Reshaping a minibinder for a bacterial DUF218 protein

The target was a bacterial DUF218 domain-containing protein, possibly a single domain of it: MKYSAIIVLANLMDREGFLNEETSRRMDLAIEEFNKDKAPWMITCGWDYRDDSSIKIADAMKKYAKEKNIPVDRIIVELNSRDTVGDAIFTKNNIVKNKEWKKILVVTSDYHVDRTRKIFEFVYGDQYHIDVIGSETEQKNELKINEERSLNKFYETFEGIESGSDDLIKNRLIDKHPFYNGEIYSKVCF

The starting minibinder was: MTPIPVLARAPGYDEPAHARAVPISRDGDDIRARVYQARPDDHAPDIGIVRPDGSVRILTEEEQ

All structures and outcomes here were computed rather than measured, so every verdict on binding is a prediction from a modeled interface.

The first variant carried R20L. The binder's Arg20, on its second strand, had formed a salt bridge with target Asp51 and rested against target Ile184 and Tyr185. Against the parent, meaning the best design so far, R20L was predicted to lose heavily on binding. No reliable bound structure emerged. Leucine keeps some hydrocarbon surface but lacks arginine's charge and reach, which this site probably needed.

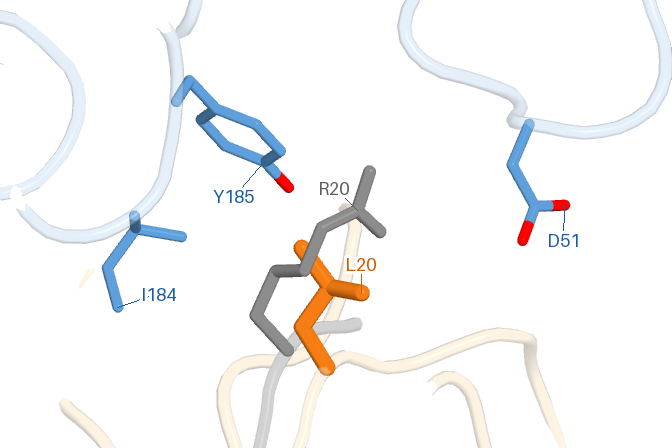
R20L beside target Asp51, Ile184 and Tyr185, with the old side chain in gray, the new one in orange and target residues in blue. Dashes in these pictures mark polar contacts in a single prediction; the discussion ignores those that don't recur across predictions.

E61Y replaced a loop glutamate that had only grazed target Ile145 and Arg149. Following this substitution, the modeled complex showed improved binding. Tyr61 lay against both residues and also target Glu142, its broad ring likely covering surface that glutamate had left open. This variant became the parent.

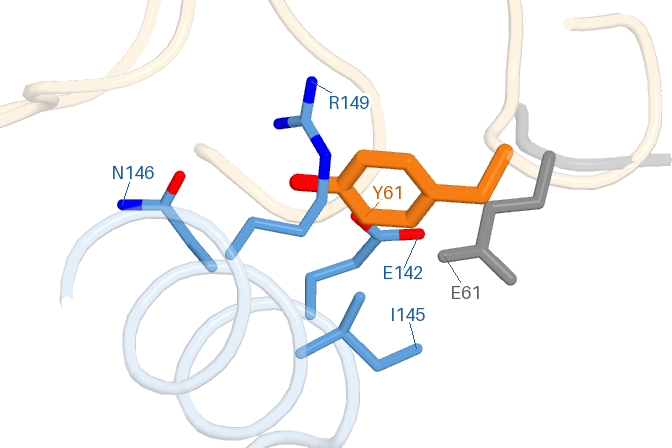
E61Y with target Glu142, Ile145, Asn146 and Arg149.

D41S, H43F and D46Y came together. Asp41 had hydrogen-bonded to target Thr84 and His112 and paired with Arg115, though close to the negative Asp83. His43 had sat among target Ser150, Lys153, Phe154, Thr157 and His177, while Asp46 had a salt bridge to Arg149. The variant's predicted hold was neither firmer nor looser than the parent's. Ser41 made little contact, Phe43 reached target Pro178 and Phe179, and Tyr46 traded the salt bridge for packing and a hydrogen bond to Asn146. Gains and losses may have canceled, and the parent stayed.

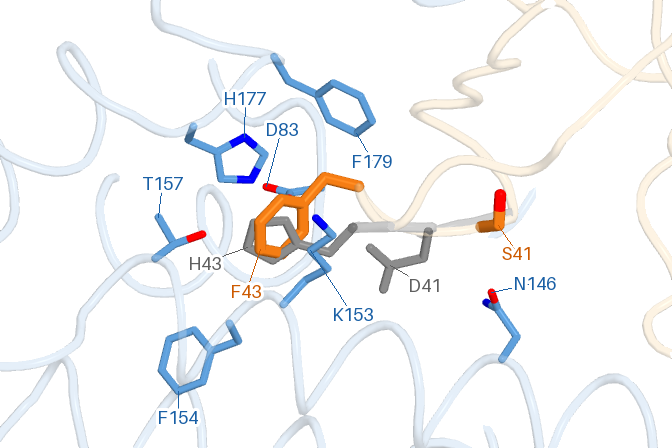
H43F and D41S near target Asp83, Asn146, Lys153, Phe154 and Phe179.

Y13H changed a loop tyrosine that had leaned on target Leu143. Predicted affinity afterward stood about level with the parent's. Histidine kept the contact, suggesting that a smaller ring sufficed, but it was not adopted.

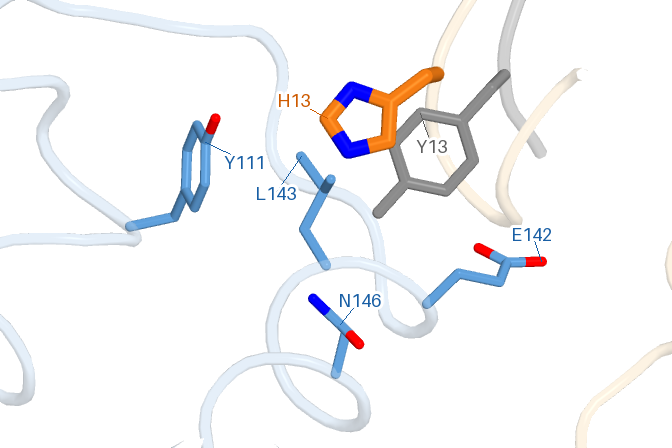
Y13H with target Tyr111, Glu142, Leu143 and Asn146.

D14G removed the binder's salt bridge partner for target Lys140. In the prediction, it roughly tied with the parent. Gly14 had no lasting contact with the target, so this charge pair between loops apparently contributed little. The parent kept its aspartate.

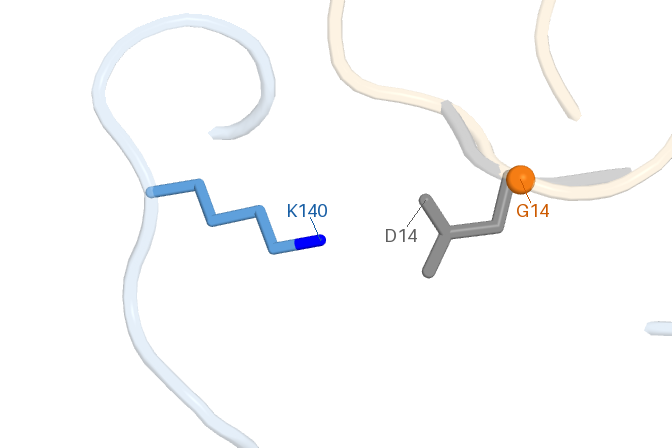
D14G beside target Lys140.

The next variant combined P5L, R20D and P45A. Pro5 had brushed target Asp51, Arg20 had paired with that same residue, and Pro45's backbone had hydrogen-bonded to target Arg149. The model pointed to severely impaired binding and could not place the binder with confidence. An aspartate facing Asp51 should be repelled, which fits the R20L result, although the two proline substitutions could have shared the blame.

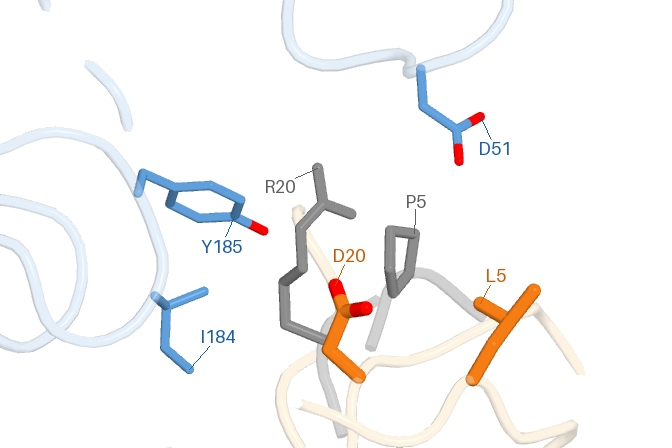
R20D and P5L with target Asp51, Ile184 and Tyr185.

P3Y, E15R and D42G followed. Pro3 had rested on target Ile184, while Glu15 had only skimmed target Leu12 and Asn20, and Asp42 had lightly met Asn146, Ser150 and Phe179. Judged against the parent, this variant's expected hold was far looser. It yielded no trustworthy complex, and those modest contacts did not reveal which substitution was responsible.

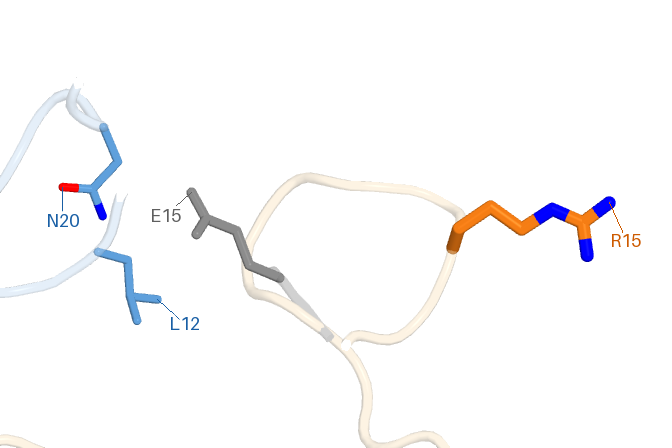
E15R near target Leu12 and Asn20, with the variant overlaid on the parent's pose.

P45L, on its own, altered the proline whose backbone bonded to target Arg149. Computed affinity fell below the parent's. Leu45 kept that bond, so its own contacts offered no explanation. Proline's rigidity may have helped shape the loop, since binder Asp41 lost a hydrogen bond to target Thr84 and binder His43 lost its packing against Ser150.

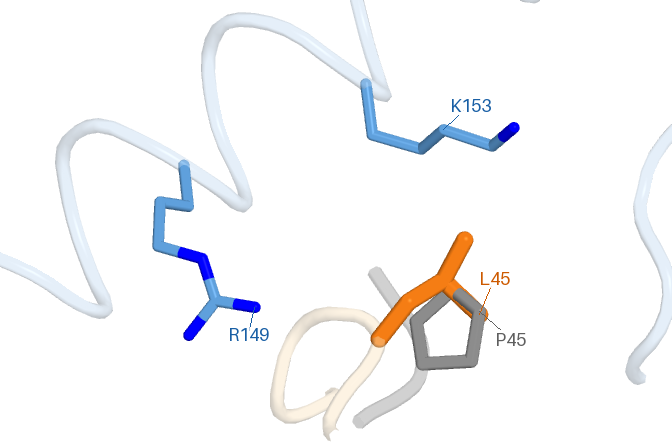
P45L with target Arg149 and Lys153.

A10L, D41L and Y61D were tried as a set. Ala10 had no regular target partner, Asp41 had its polar bonds to target Thr84, His112 and Arg115, and Tyr61 had covered target Glu142, Ile145 and Arg149. The variant was predicted to lose to the parent by a wide margin. The binder shifted, and Leu10 still found no partner. Leu41 touched His112 and retained a backbone bond to Arg115, while Asp61 hardly reached the target. Losing both the polar bonds and the aromatic cover plausibly hurt, though neither was isolated.

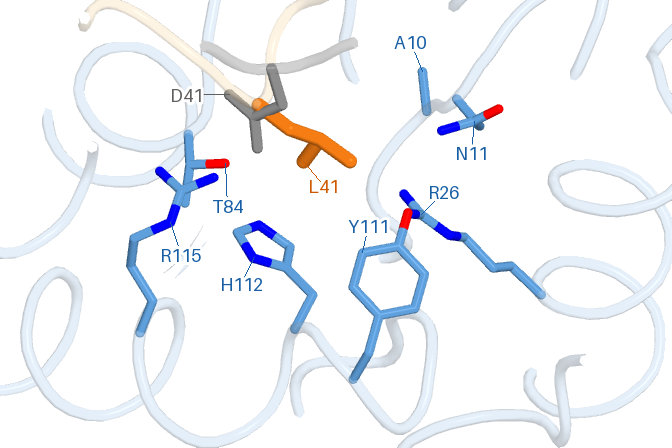
D41L among target Arg26, Thr84, His112 and Arg115.

Another variant joined Y13H, H18P and Y61D. Tyr13 had touched target Leu143, His18 had lain along target Arg50, Asp51 and Asp52 with hydrogen bonds to the first two, and Tyr61 had covered the patch around Ile145. The modeled complex showed impaired binding. His13 moved to target Asn11, Leu12 and Glu22, Pro18 met Tyr49 and Arg50 without hydrogen bonding, and Asp61 lost contact. Since Y13H alone had been neutral, the other two were the likelier causes.

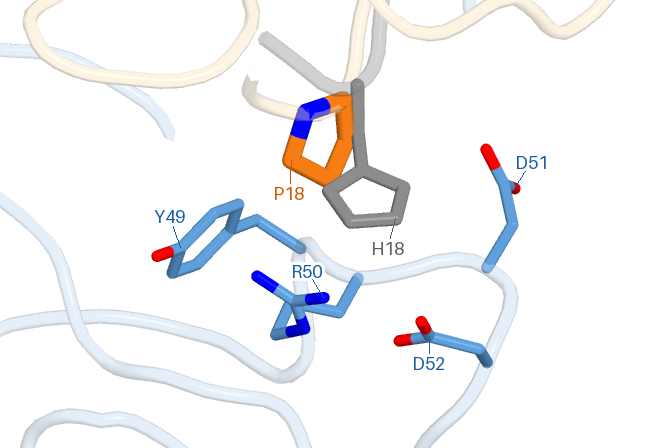
H18P with target Tyr49, Arg50, Asp51 and Asp52.

R39I replaced an arginine that had paired with target Glu142 and touched Asn146, but had also sat near the positive Arg149. Its predicted grip was about as firm as the parent's. Ile39 just reached target Asn11 and Leu12. Relief from repulsion may have offset the missing salt bridge, and Arg39 was retained.

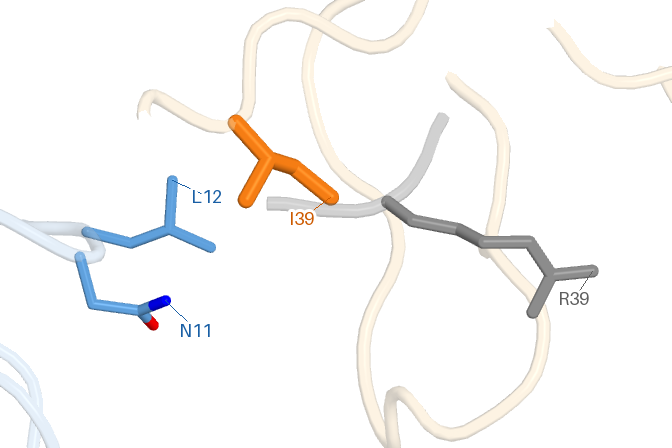
R39I near target Asn11 and Leu12, with the parent binder overlaid on the variant's pose.

D41P changed only the aspartate bonded to target Thr84, His112 and Arg115. Predicted affinity stood far below the parent's. Pro41 had none of those bonds and merely grazed target Phe179. Proline has neither a polar side chain nor a backbone NH, and it restricts loop shape, all of which likely suited this polar site poorly.

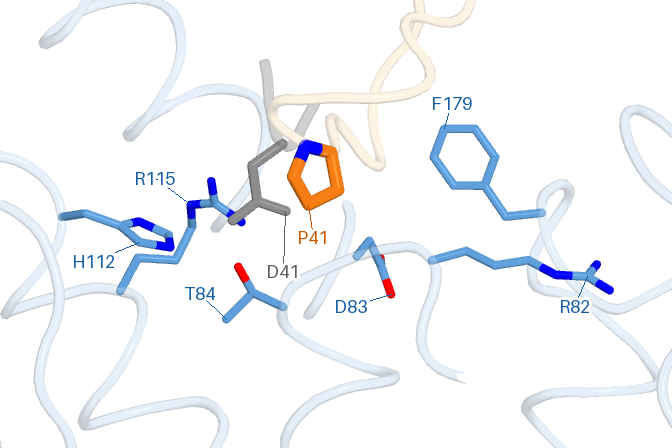
D41P with target Asp83, Thr84, His112, Arg115 and Phe179.

H18N, V22L and Q37W came next. His18 had lined the target's Arg50 to Asp52 loop, Val22 had brushed target Ile184, and Gln37 had bonded to the backbone of target Arg82 while touching Phe179 and Tyr185. Against the parent, the variant likely lost on binding, according to the model. Asn18 still contacted Arg50 and Asp51 but not Asp52, Leu22 stayed marginal, and Trp37 lost the hydrogen bond and most of the packing. Tryptophan may have been too bulky, though the cost could not be assigned to it alone.

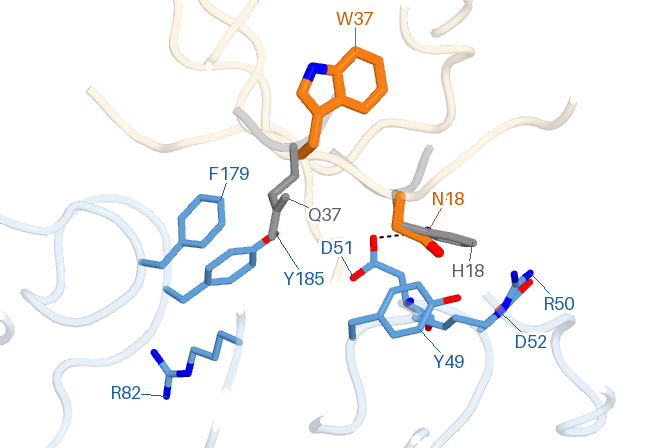
H18N and Q37W with target Arg50, Asp51, Arg82, Phe179 and Tyr185.

Q37N was then combined with D41S and H43F. Gln37 had contacted target Arg82, Phe179 and Tyr185, Asp41 had held its bonds near target Asp83, and His43 had hydrogen-bonded to target Ser150 and Thr157. The modeled complex showed improved binding. Asn37 kept Phe179 and hydrogen-bonded to Tyr185. Ser41 settled against Asp83 and bonded to the backbones of target Ala10 and Thr84, while binder Asp42 took up a salt bridge with Arg115. Phe43 nestled among target Val85, Lys153, Phe154, Thr157, His177, Pro178 and Phe179.

Removing a like charge and filling a largely hydrophobic pocket probably both helped. Because D41S and H43F had only tied when accompanied by D46Y, keeping Asp46 or adding Asn37 may also have mattered. This variant became the parent.

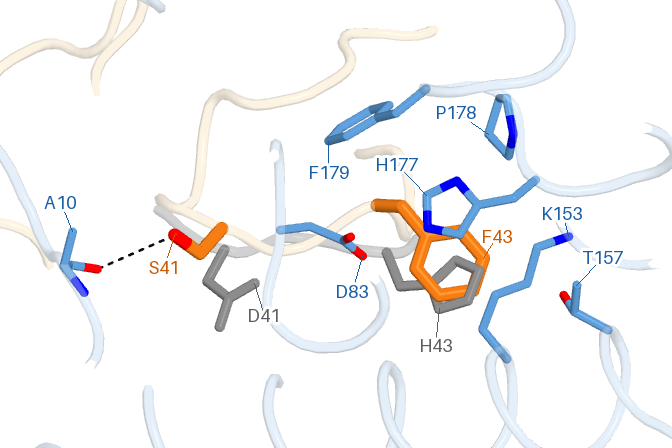
H43F and D41S with target Ala10, Asp83, Thr157, His177, Pro178 and Phe179.

E15Q, H18N and P40L were made on that background. Glu15 had touched target Leu12 and hydrogen-bonded to Asn20, His18 had bonded to target Arg50 and Asp51, and Pro40 had rested on target Asn11 and Leu12. The variant's expected hold was much looser than the parent's. Gln15 and Leu40 kept only Leu12, and Asn18 only a bond to the Asp51 backbone. Binder Ser41 also lost bonds to Ala10 and Thr84, hinting that Pro40 had positioned its neighbor, although all three sites lost contacts.

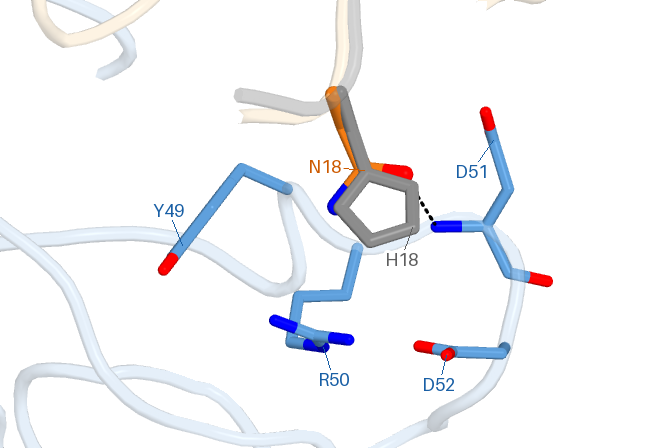
H18N beside target Tyr49, Arg50, Asp51 and Asp52.

F43H restored histidine where phenylalanine had filled the pocket bounded by target Val85, Phe154 and Phe179. Predicted affinity dropped below the parent's. His43 hydrogen-bonded to target Thr157 and His177 but missed Val85, and binder Ser41 lost its backbone-to-backbone bond with Thr84. This single substitution showed that Phe43 mattered in this background, probably because nonpolar packing was worth more here than hydrogen bonds.

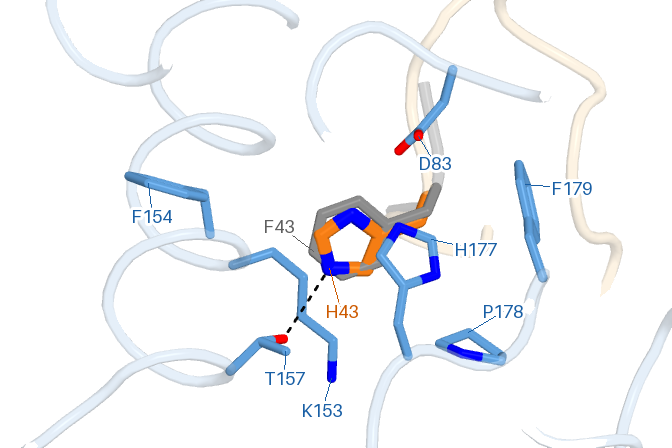
F43H among target Lys153, Phe154, Thr157, His177, Pro178 and Phe179.

The best design overall carried Q37N, D41S, H43F and E61Y. It had a confidently modeled interface and was predicted to bind better than the start.

Its sequence was: MTPIPVLARAPGYDEPAHARAVPISRDGDDIRARVYNARPSDFAPDIGIVRPDGSVRILTYEEQ

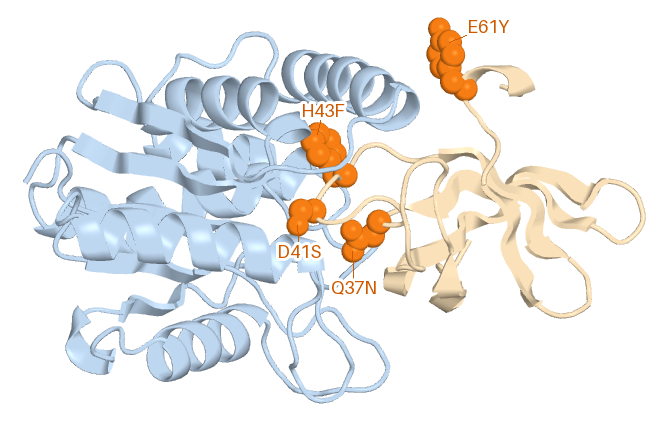
The final complex, with the target in pale blue, the binder in pale orange and side chains that differ from the start as orange spheres.

For this target, the predictions favor arginine at binder position 20, reaching target Asp51, Ile184 and Tyr185, and phenylalanine at 43, in the pocket between target Val85, Phe154 and Phe179. They favor tyrosine at 61 near target Ile145, a small polar residue at 41 beside target Thr84, and proline at 45. Evidence from combined substitutions also supports keeping binder His18 against the target's Arg50 and Asp51, an amide at 37 near target Tyr185, Pro40 by target Leu12, and Asp46 opposite target Arg149. Binder positions 13, 14 and 39 each tolerated the single change tested.

The clearest things to avoid are leucine at 20, proline at 41 and leucine at 45. Aspartate at 20 or 61, leucine at 41, tryptophan at 37 and replacements for His18 also look unpromising, though each was tested only alongside other changes.